# Side-chain swaps in a minibinder against a B12-binding domain

The target is a B12-binding domain-containing protein from Alphaproteobacteria: MVSVRGQDSATVKQEHFDHFMQAISTDAVFDPVALVDAMAARRLDATTVALRYVPEAARCLGERWLADQISFVDVTVCTERLHGVVRRVDELLDDPSKVLGPSALILVAEAEQHTLGAFVLALHLRAAGFSAVARIAPVASELTQVMASNRFDLALVSLGCTAALGSGAGLVRTLRLLSRGDLCIFVGGAIPVSDERLLAETGADRALRDVSALLAEYGACVAARELDRSARKAVSLRRKSVAKGDGVEA

The starting design is a three-helix minibinder of 66 residues: MFLAGFSSEERRLVRELLREYREEKKKNSNPEEQHRLLMKHLERASRSGFTEEQIDIVAFFMEFFF

The two are predicted to dock like this:
């Protein structure tokens, strides 16, 4: 379970969680807008709902399903309702006036039913101060348009299976061609390859397997780019010094 | 949608596989070992005859629920 940094009372409060579970388990028409609003009335902001209550609800649904307390159909219905909650929170936090932090692009390498993961990752990025855009299996023209219309500091390429390594590598190559070398490119996913192989085959800067490592890995990537920039500057200064100082040696 | 066509027997097999994964994951806090456990159980699903689409759904269950 990933916890949000800096929230000491990040634990889910049982009273509010019971209400949340009752709402997603309703036999009536489910309304994620109403549920998010009800949680806000309990002083639980949209980010807390999506990043704390939704994962705990997912864990609870899984346990109930494994214990034969709810059916497979019930689990899938409740999970779709959790998708609706996360989508609603994403809508609420999609605020163009908050474009002061770094910018992230999330790419899912192949079309899959796992688009929830991209939205959850976007919410984690927004909680960390990023603006975030997600695209599912974009063709090259779509990616060109997104990169032309936006400046990104970070791209995350999500791979759902080993067969997606080729598609992932293609996305990384396209990102490199479209960026001017300032983009950190991460690759991740539940695939049965080592981080070393993942990086070698895709050409990404870093492998990310756990969202809790995101900020540390981004910081390391930024630091590495600063070191490379400083090294190029030092080489340029030596070339200027040699050109001006020919014949000045002792 | 992950309401993919799982038969009643396939749903039972998925639950048994997920129980075993959960118990083994609880015994390991090392993320690298947890990743290996996930891959081990996905390989078991493949050997049990699940399609690639079904295996993707099982992987989603492992990541989302546990």
């Amino acid at each position: 379970m990933v916890s949000v940094r800096g929230q000491d009372s990040a634990t889910v409060k049982q009273e509010h969680f019971d209400h949340f579970m009752q709402a997603i388990s309703t036999d009536a028409v489910f309304d994620p807008v109403a549920l998010v609003d009800a949680m806000a009335a309990r002083r639980l902001d949209a980010t807390t709902v999506a990043l704390r209550y939704v994962p705990e609800a997912a864990r609870c649904l899984g346990e109930r399903w494994l214990a034969d307390q709810i059916s497979f159909v019930d689990v899938t219905v409740c999970t779709e309702r959790l998708h609706g909650v996360v989508r609603r929170v994403d809508e609420l936090l999609d605020d163009p006036s908050k474009v002061l932090g770094p910018s992230a692009l999330i790419l899912v390498a192949e079309a899959e039913q796992h688009t929830l993961g991209a939205f959850v990752l976007a919410l984690h990025l927004r909680a960390a101060g990023f603006s975030a855009v997600a695209r599912i299996a974009p063709v090259a023209s779509e990616l060109t348009q997104v990169m032309a219309s936006n400046r990104f500091d970070l791209a995350l390429v999500s791979l759902g299976c080993t067969a997606a390594l080729g598609s992932g590598a293609g996305l990384v190559r396209t990102l490199r061609l479209l960026s001017r070398g300032d983009l950190c490119i991460f690759v991740g996913g539940a695939i049965p390859v080592s981080d070393e192989r993942l990086l070698a085959e895709t050409g990404a800067d870093r492998a990310l397997r756990d969202v809790s490592a995101l900020l540390a890995e981004y910081g390391a990537c930024v630091a590495a780019r600063e070191l490379d920039r400083s090294a190029r500057k030092a080489v340029s200064l030596r070339r200027k010094s040699v050109a001006k100082g020919d014949g000045v040696e002792a | 949608m992950f309401l993919a066509g799982f038969s009643s027997e396939e749903r039972r097999l998925v639950r048994e596989l997920l129980r075993e994964y959960r118990e083994e994951k609880k015994k390991n806090s090392n993320p690298e070992e947890q990743h290996r456990l996930l891959m081990k159980h996905l390989e078991r699903a493949s050997r049990s005859g699940f399609t690639e689409e079904q295996i993707d759904i099982v992987a989603f269950f492992m990541e989302f629920f546990f």

The target site includes a largely hydrophobic helical face formed by Ala58, Gly62, Trp65, Leu66, Phe72, Val75 and Thr79, with acidic Glu63 and Asp68 alongside. It extends to Thr162 and the loop from Ala190 to Ser194.

The structures and the effects of every swap are computed rather than measured. Each candidate is made from the running best, initially the starting design, and compared with it.

## The helical face around target Trp65 and Phe72

In the Arg19Val+Ile57Tyr variant, the binder's predicted hold on the target is weaker. Arg19, in binder helix 1, lies against target Leu66 and hydrogen-bonds to its backbone, whereas valine keeps only the packing. Tyr57, in helix 3, meets target Gln113 more fully than isoleucine does, but perhaps not enough to offset the lost bond.

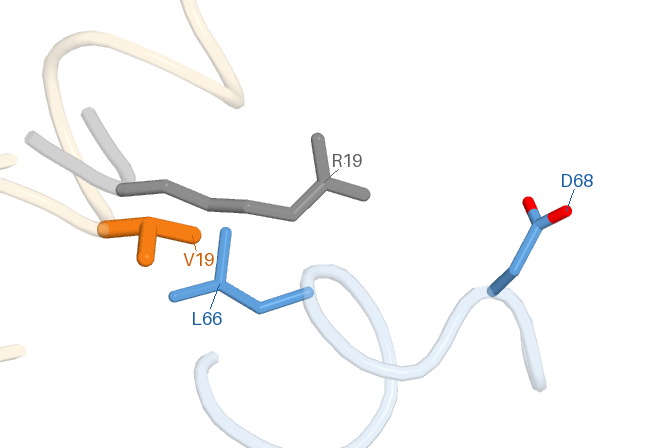
Arg19Val beside target Leu66 and Asp68, with the old side chain gray, the new one orange and target residues blue. Here and below, any dashes link polar atoms that lie close in one sampled model; the text follows the consensus of the predictions, so the two can differ.

Taken as a pair, Met1Ala+Phe6Ala is predicted to disfavor binding strongly. In the binder's N-terminal loop, Met1 originally rests on target Glu80 and Phe6 grazes target Phe72. The candidate cannot be placed reliably, so a need for hydrophobic bulk in this loop is only an inference.

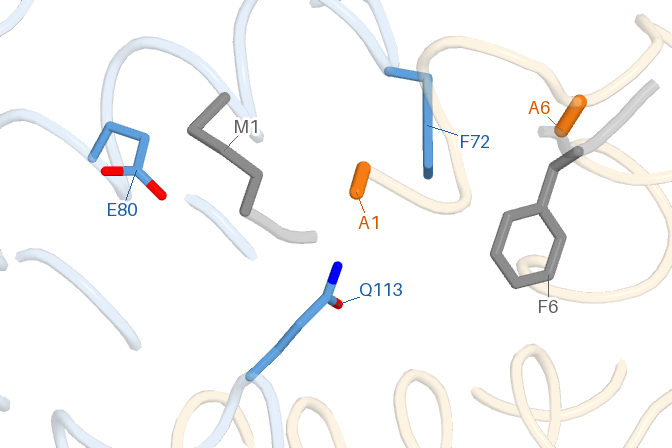
Met1Ala+Phe6Ala laid onto the earlier design's pose, near target Phe72, Glu80 and Gln113.

With Arg11Lys+Arg15Tyr+Phe66Leu installed, the design is expected to be a far inferior binder. Beforehand, binder Arg11 touches target Phe72, Arg15 lies across target Trp65 and Leu66 while pairing with Asp68, and the C-terminal Phe66 covers target Gly62 and Leu66. Tyrosine cannot keep the salt bridge, a plausible cost, although the new binding mode is uncertain.

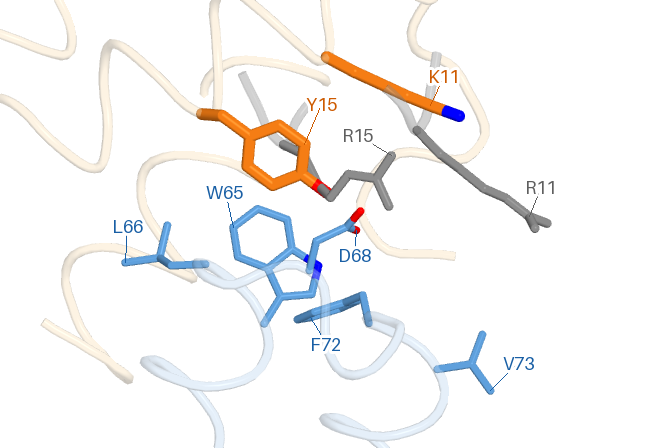
Arg11Lys+Arg15Tyr near target Trp65, Leu66, Asp68 and Phe72.

## Target Pro192, Thr162 and the binder's C-terminal end

Adding Leu42Ala+Phe66Leu should make modelled binding tighter, and this candidate becomes the running best. Leu42, in binder helix 2, has no stable target contact, yet Ala42 and nearby Leu38 both reach target Pro192. The smaller side chain may let the helix settle closer. The binder's new Leu66 still touches target Leu66 but leaves Gly62. Neither swap is isolated, though Phe66Leu's presence here suggests that the previous candidate suffers mainly from its helix 1 swaps.

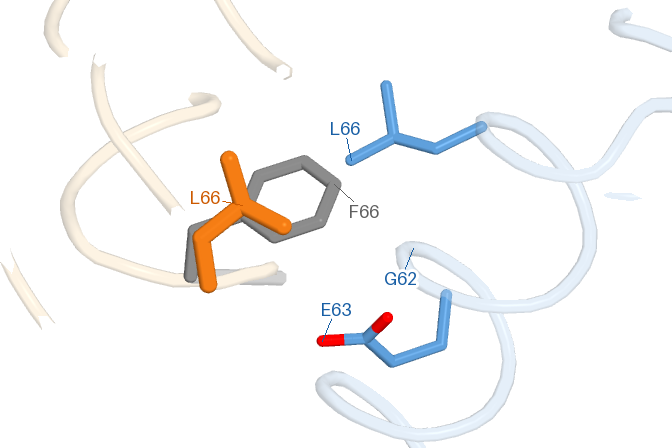
Phe66Leu beside target Gly62, Glu63 and Leu66.

Given Arg22Tyr+Asp56Phe, the candidate is expected to fall far short of the running best. Binder Arg22 forms a salt bridge with target Glu63, while Asp56, in helix 3, hydrogen-bonds to the backbone and side chain of target Thr162. The aromatic replacements cannot reproduce this chemistry, which may be why no dependable complex emerges.

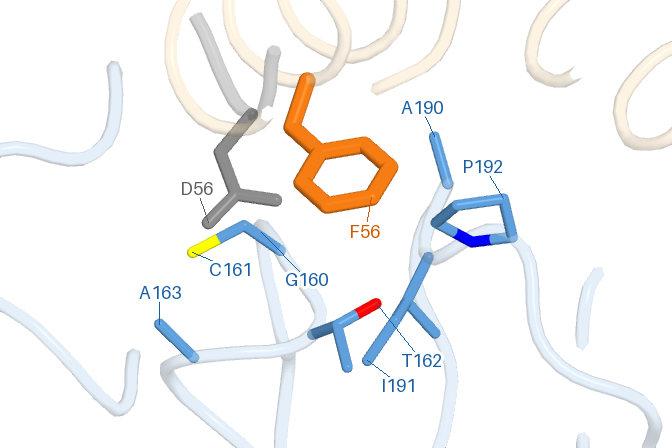
Asp56Phe near target Cys161, Thr162 and Pro192.

In the Arg15Lys+Phe65Tyr variant, the binder's computed hold is stronger, and both swaps carry forward. Lys15 preserves the packing and the salt bridge to target Asp68, and adds a hydrogen bond to the backbone of Trp65. Binder Tyr65, at the end of helix 3, keeps its ring against target Ala58, Gly62 and Val75 and now hydrogen-bonds to Thr79. Each conservative swap adds a polar bond to an existing fit, so either could explain the gain.

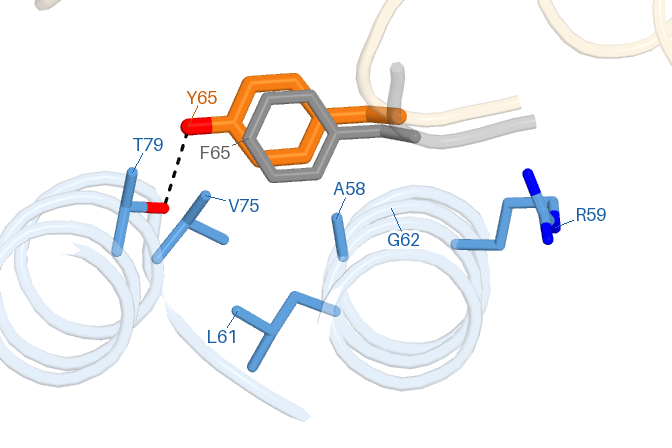
Phe65Tyr among target Ala58, Gly62, Val75 and Thr79.

Taken as a set, Phe2Leu+Glu52Gln+Glu63Asp is predicted to favor binding, and all three join the running best. Binder Leu2 retains the contact with target Phe72. In helix 3, Gln52 adds a hydrogen bond where glutamate only touches target Thr162, and the shorter Asp63 stays against target Ala190 while bonding to Ser3. Binder Met39 also reaches target Ser194. The new hydrogen bonds are likely contributors, but their effects cannot be separated.

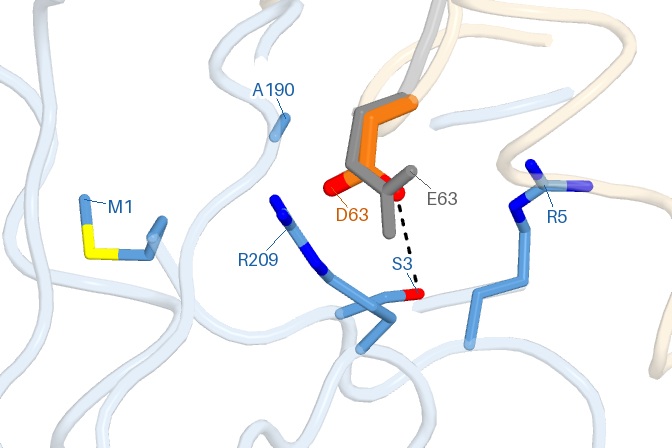
Glu63Asp near target Ser3, Arg5, Ala190 and Arg209.

## The surface around target Glu63 and Leu66

With Arg22Phe+Leu66Phe installed, the design is predicted to be an inferior binder. Restoring Phe66 recovers contact with target Gly62, but binder Phe22 gives up the salt bridge to target Glu63 and the contact with target Leu66. An uncharged ring beside an acid seems a poor exchange, although reversing the earlier swap at position 66 may also matter.

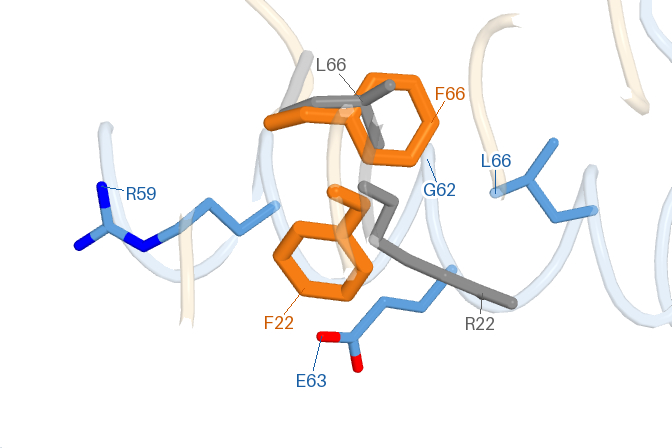
Arg22Phe+Leu66Phe beside target Gly62, Glu63 and Leu66.

Adding Lys15Ser+Phe60Leu+Tyr65Leu should make computed binding much weaker. Serine lacks lysine's reach and charge toward target Asp68. The leucines remove the binder ring that meets target His114 and the hydroxyl that bonds to target Thr79. With no trustworthy placement of the candidate, any of these losses could be responsible.

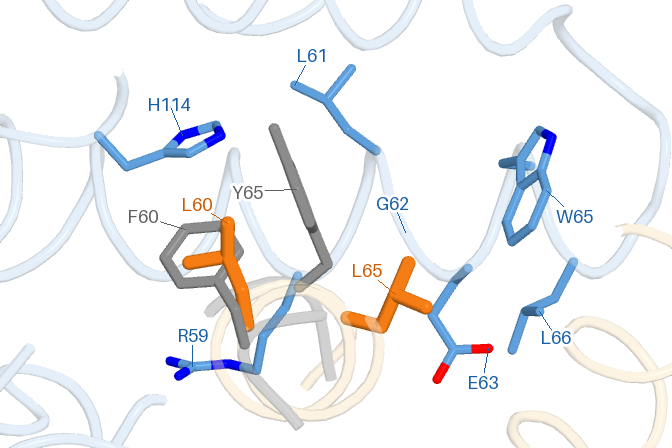
Phe60Leu+Tyr65Leu laid onto the earlier design's pose, with target Gly62, Trp65 and His114.

Given Leu3Lys+Leu18Ile, the candidate is expected to trail the running best by a wide margin. Both binder leucines lie against target Trp65, with Leu3 also on Phe72 and Leu18 on Leu66. Lysine brings charge to an aromatic patch, and β-branched isoleucine may fit helix 1 less well, but the new contacts are unresolved.

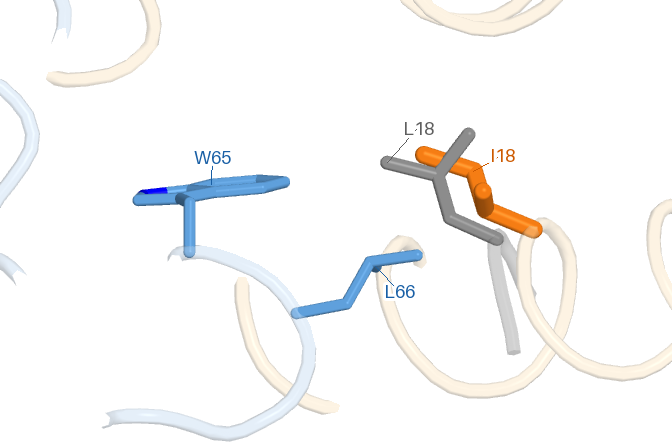
Leu18Ile beside target Trp65 and Leu66.

## The target loop from Ala190 to Ser194

In the Arg22Phe+Met39Leu+His41Tyr variant, the modelled hold is far weaker. Met39, in binder helix 2, extends along target Pro192, Val193 and Ser194, whereas leucine only brushes this loop. Phe22 again forfeits the salt bridge to target Glu63, and neither residue at position 41 steadily touches the target. The binder also shifts, parting its Arg19 from target Leu66 and Asp68, so the cost may be spread across the interface.

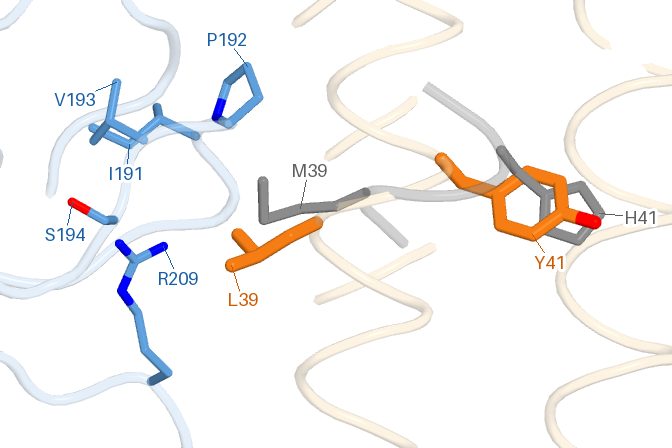
Met39Leu+His41Tyr with target Pro192, Val193 and Ser194.

Taken together, Ala59Lys+Asp63Asn is predicted to disfavor binding sharply. Lys59, in binder helix 3, still meets target Pro192, and Asn63 stays on target Ala190 but loses the bond to Ser3. In helix 2, His35 loses its hydrogen bond to target Arg209, while Met39 and Ala42 leave target Ser194 and Pro192, respectively. Lysine's bulk may push this helix away, and losing the negative charge at position 63 may contribute.

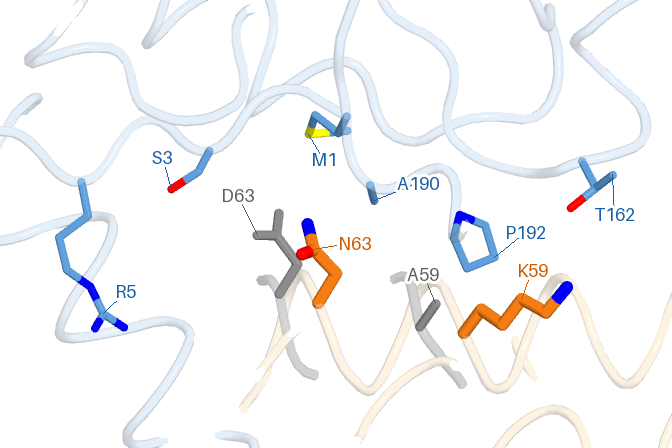
Ala59Lys+Asp63Asn near target Ser3, Arg5, Ala190 and Pro192.

## Hydrophobic contacts at the binder's two ends

With Leu3Gln+Leu66Lys installed, the design is expected to be a much poorer binder. Polar side chains replace the leucines that cover target Trp65, Phe72 and Leu66. The binder's position becomes uncertain, and lost hydrophobic packing is a reasonable explanation, as in the candidate containing Leu3Lys.

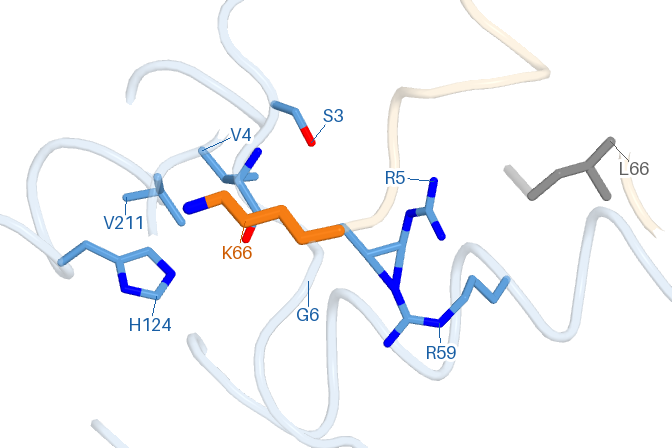
Leu66Lys laid onto the earlier design's pose, with target Ser3, Arg5 and Arg59.

Adding Leu3Phe+Phe64Thr should leave predicted binding about the same, and the running best stands. Binder Phe3 keeps leucine's contacts with target Trp65 and Phe72, consistent with a preference for hydrophobic side chains here. Phe64, in helix 3, sits against target Ala58, Thr79 and Leu116, while threonine only skims Ala58 and Arg59. The contacts do not explain why this loss is tolerated, though the swaps could offset each other.

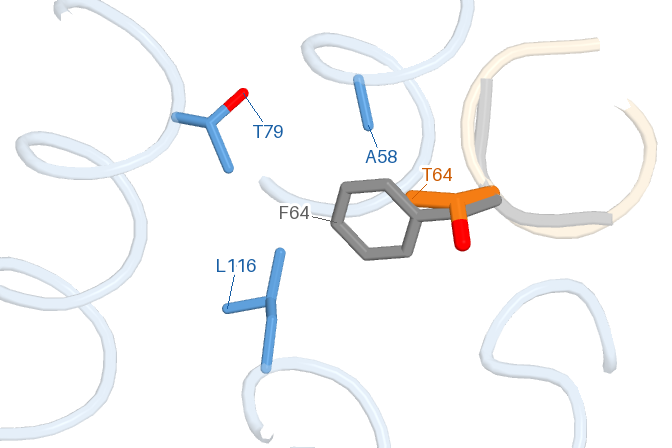
Phe64Thr near target Ala58, Thr79 and Leu116.

Given Met1Arg+Leu2His+Leu38Lys, the candidate is expected to fall far below the running best. Binder Met1 and Leu2 otherwise rest on target Phe72, and Leu38 on target Ala190 and Pro192. Charged or polar replacements probably suit these nonpolar surfaces poorly, although no reliable structure is available to show it.

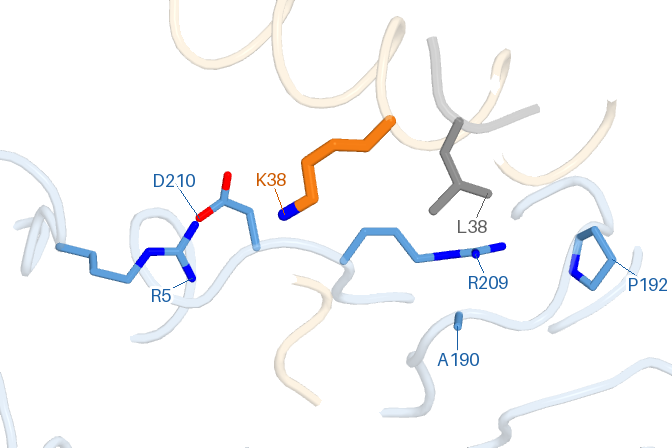
Leu38Lys near target Ala190, Pro192 and Arg209.

## The whole interface

The best design carries Phe2Leu+Arg15Lys+Leu42Ala+Glu52Gln+Glu63Asp+Phe65Tyr+Phe66Leu and is predicted to bind far better than the start.

Its sequence is: MLLAGFSSEERRLVKELLREYREEKKKNSNPEEQHRLLMKHAERASRSGFTQEQIDIVAFFMDFYL

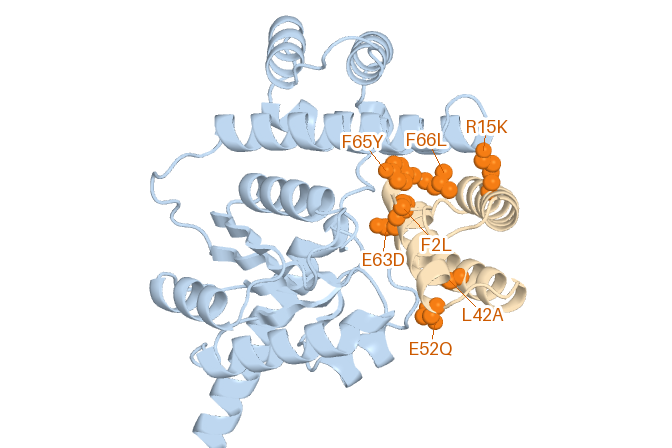
The final complex, with the target pale blue, the binder pale orange and side chains that differ from the start as orange spheres.

Because every candidate combines swaps, preferences at single positions remain inferences. On the target's helical face, the predictions favor hydrophobic binder residues at positions 1 to 3, 18 and 66, covering target Phe72, Trp65 and Leu66. They also favor binder Lys15, Arg19 and Arg22 opposite target Asp68 and Glu63, and a tyrosine at binder position 65 that bonds to target Thr79.

Around target Pro192, the predictions favor small binder residues at 42 and 59 beside the larger Leu38 and Met39. Hydrogen bonds complete the interface, from binder Gln52 and Asp56 to target Thr162 and from binder Asp63 to target Ser3. The predictions argue against polar residues on the hydrophobic patches, aromatic rings in place of the salt-bridging side chains, and added bulk at the small positions facing Pro192.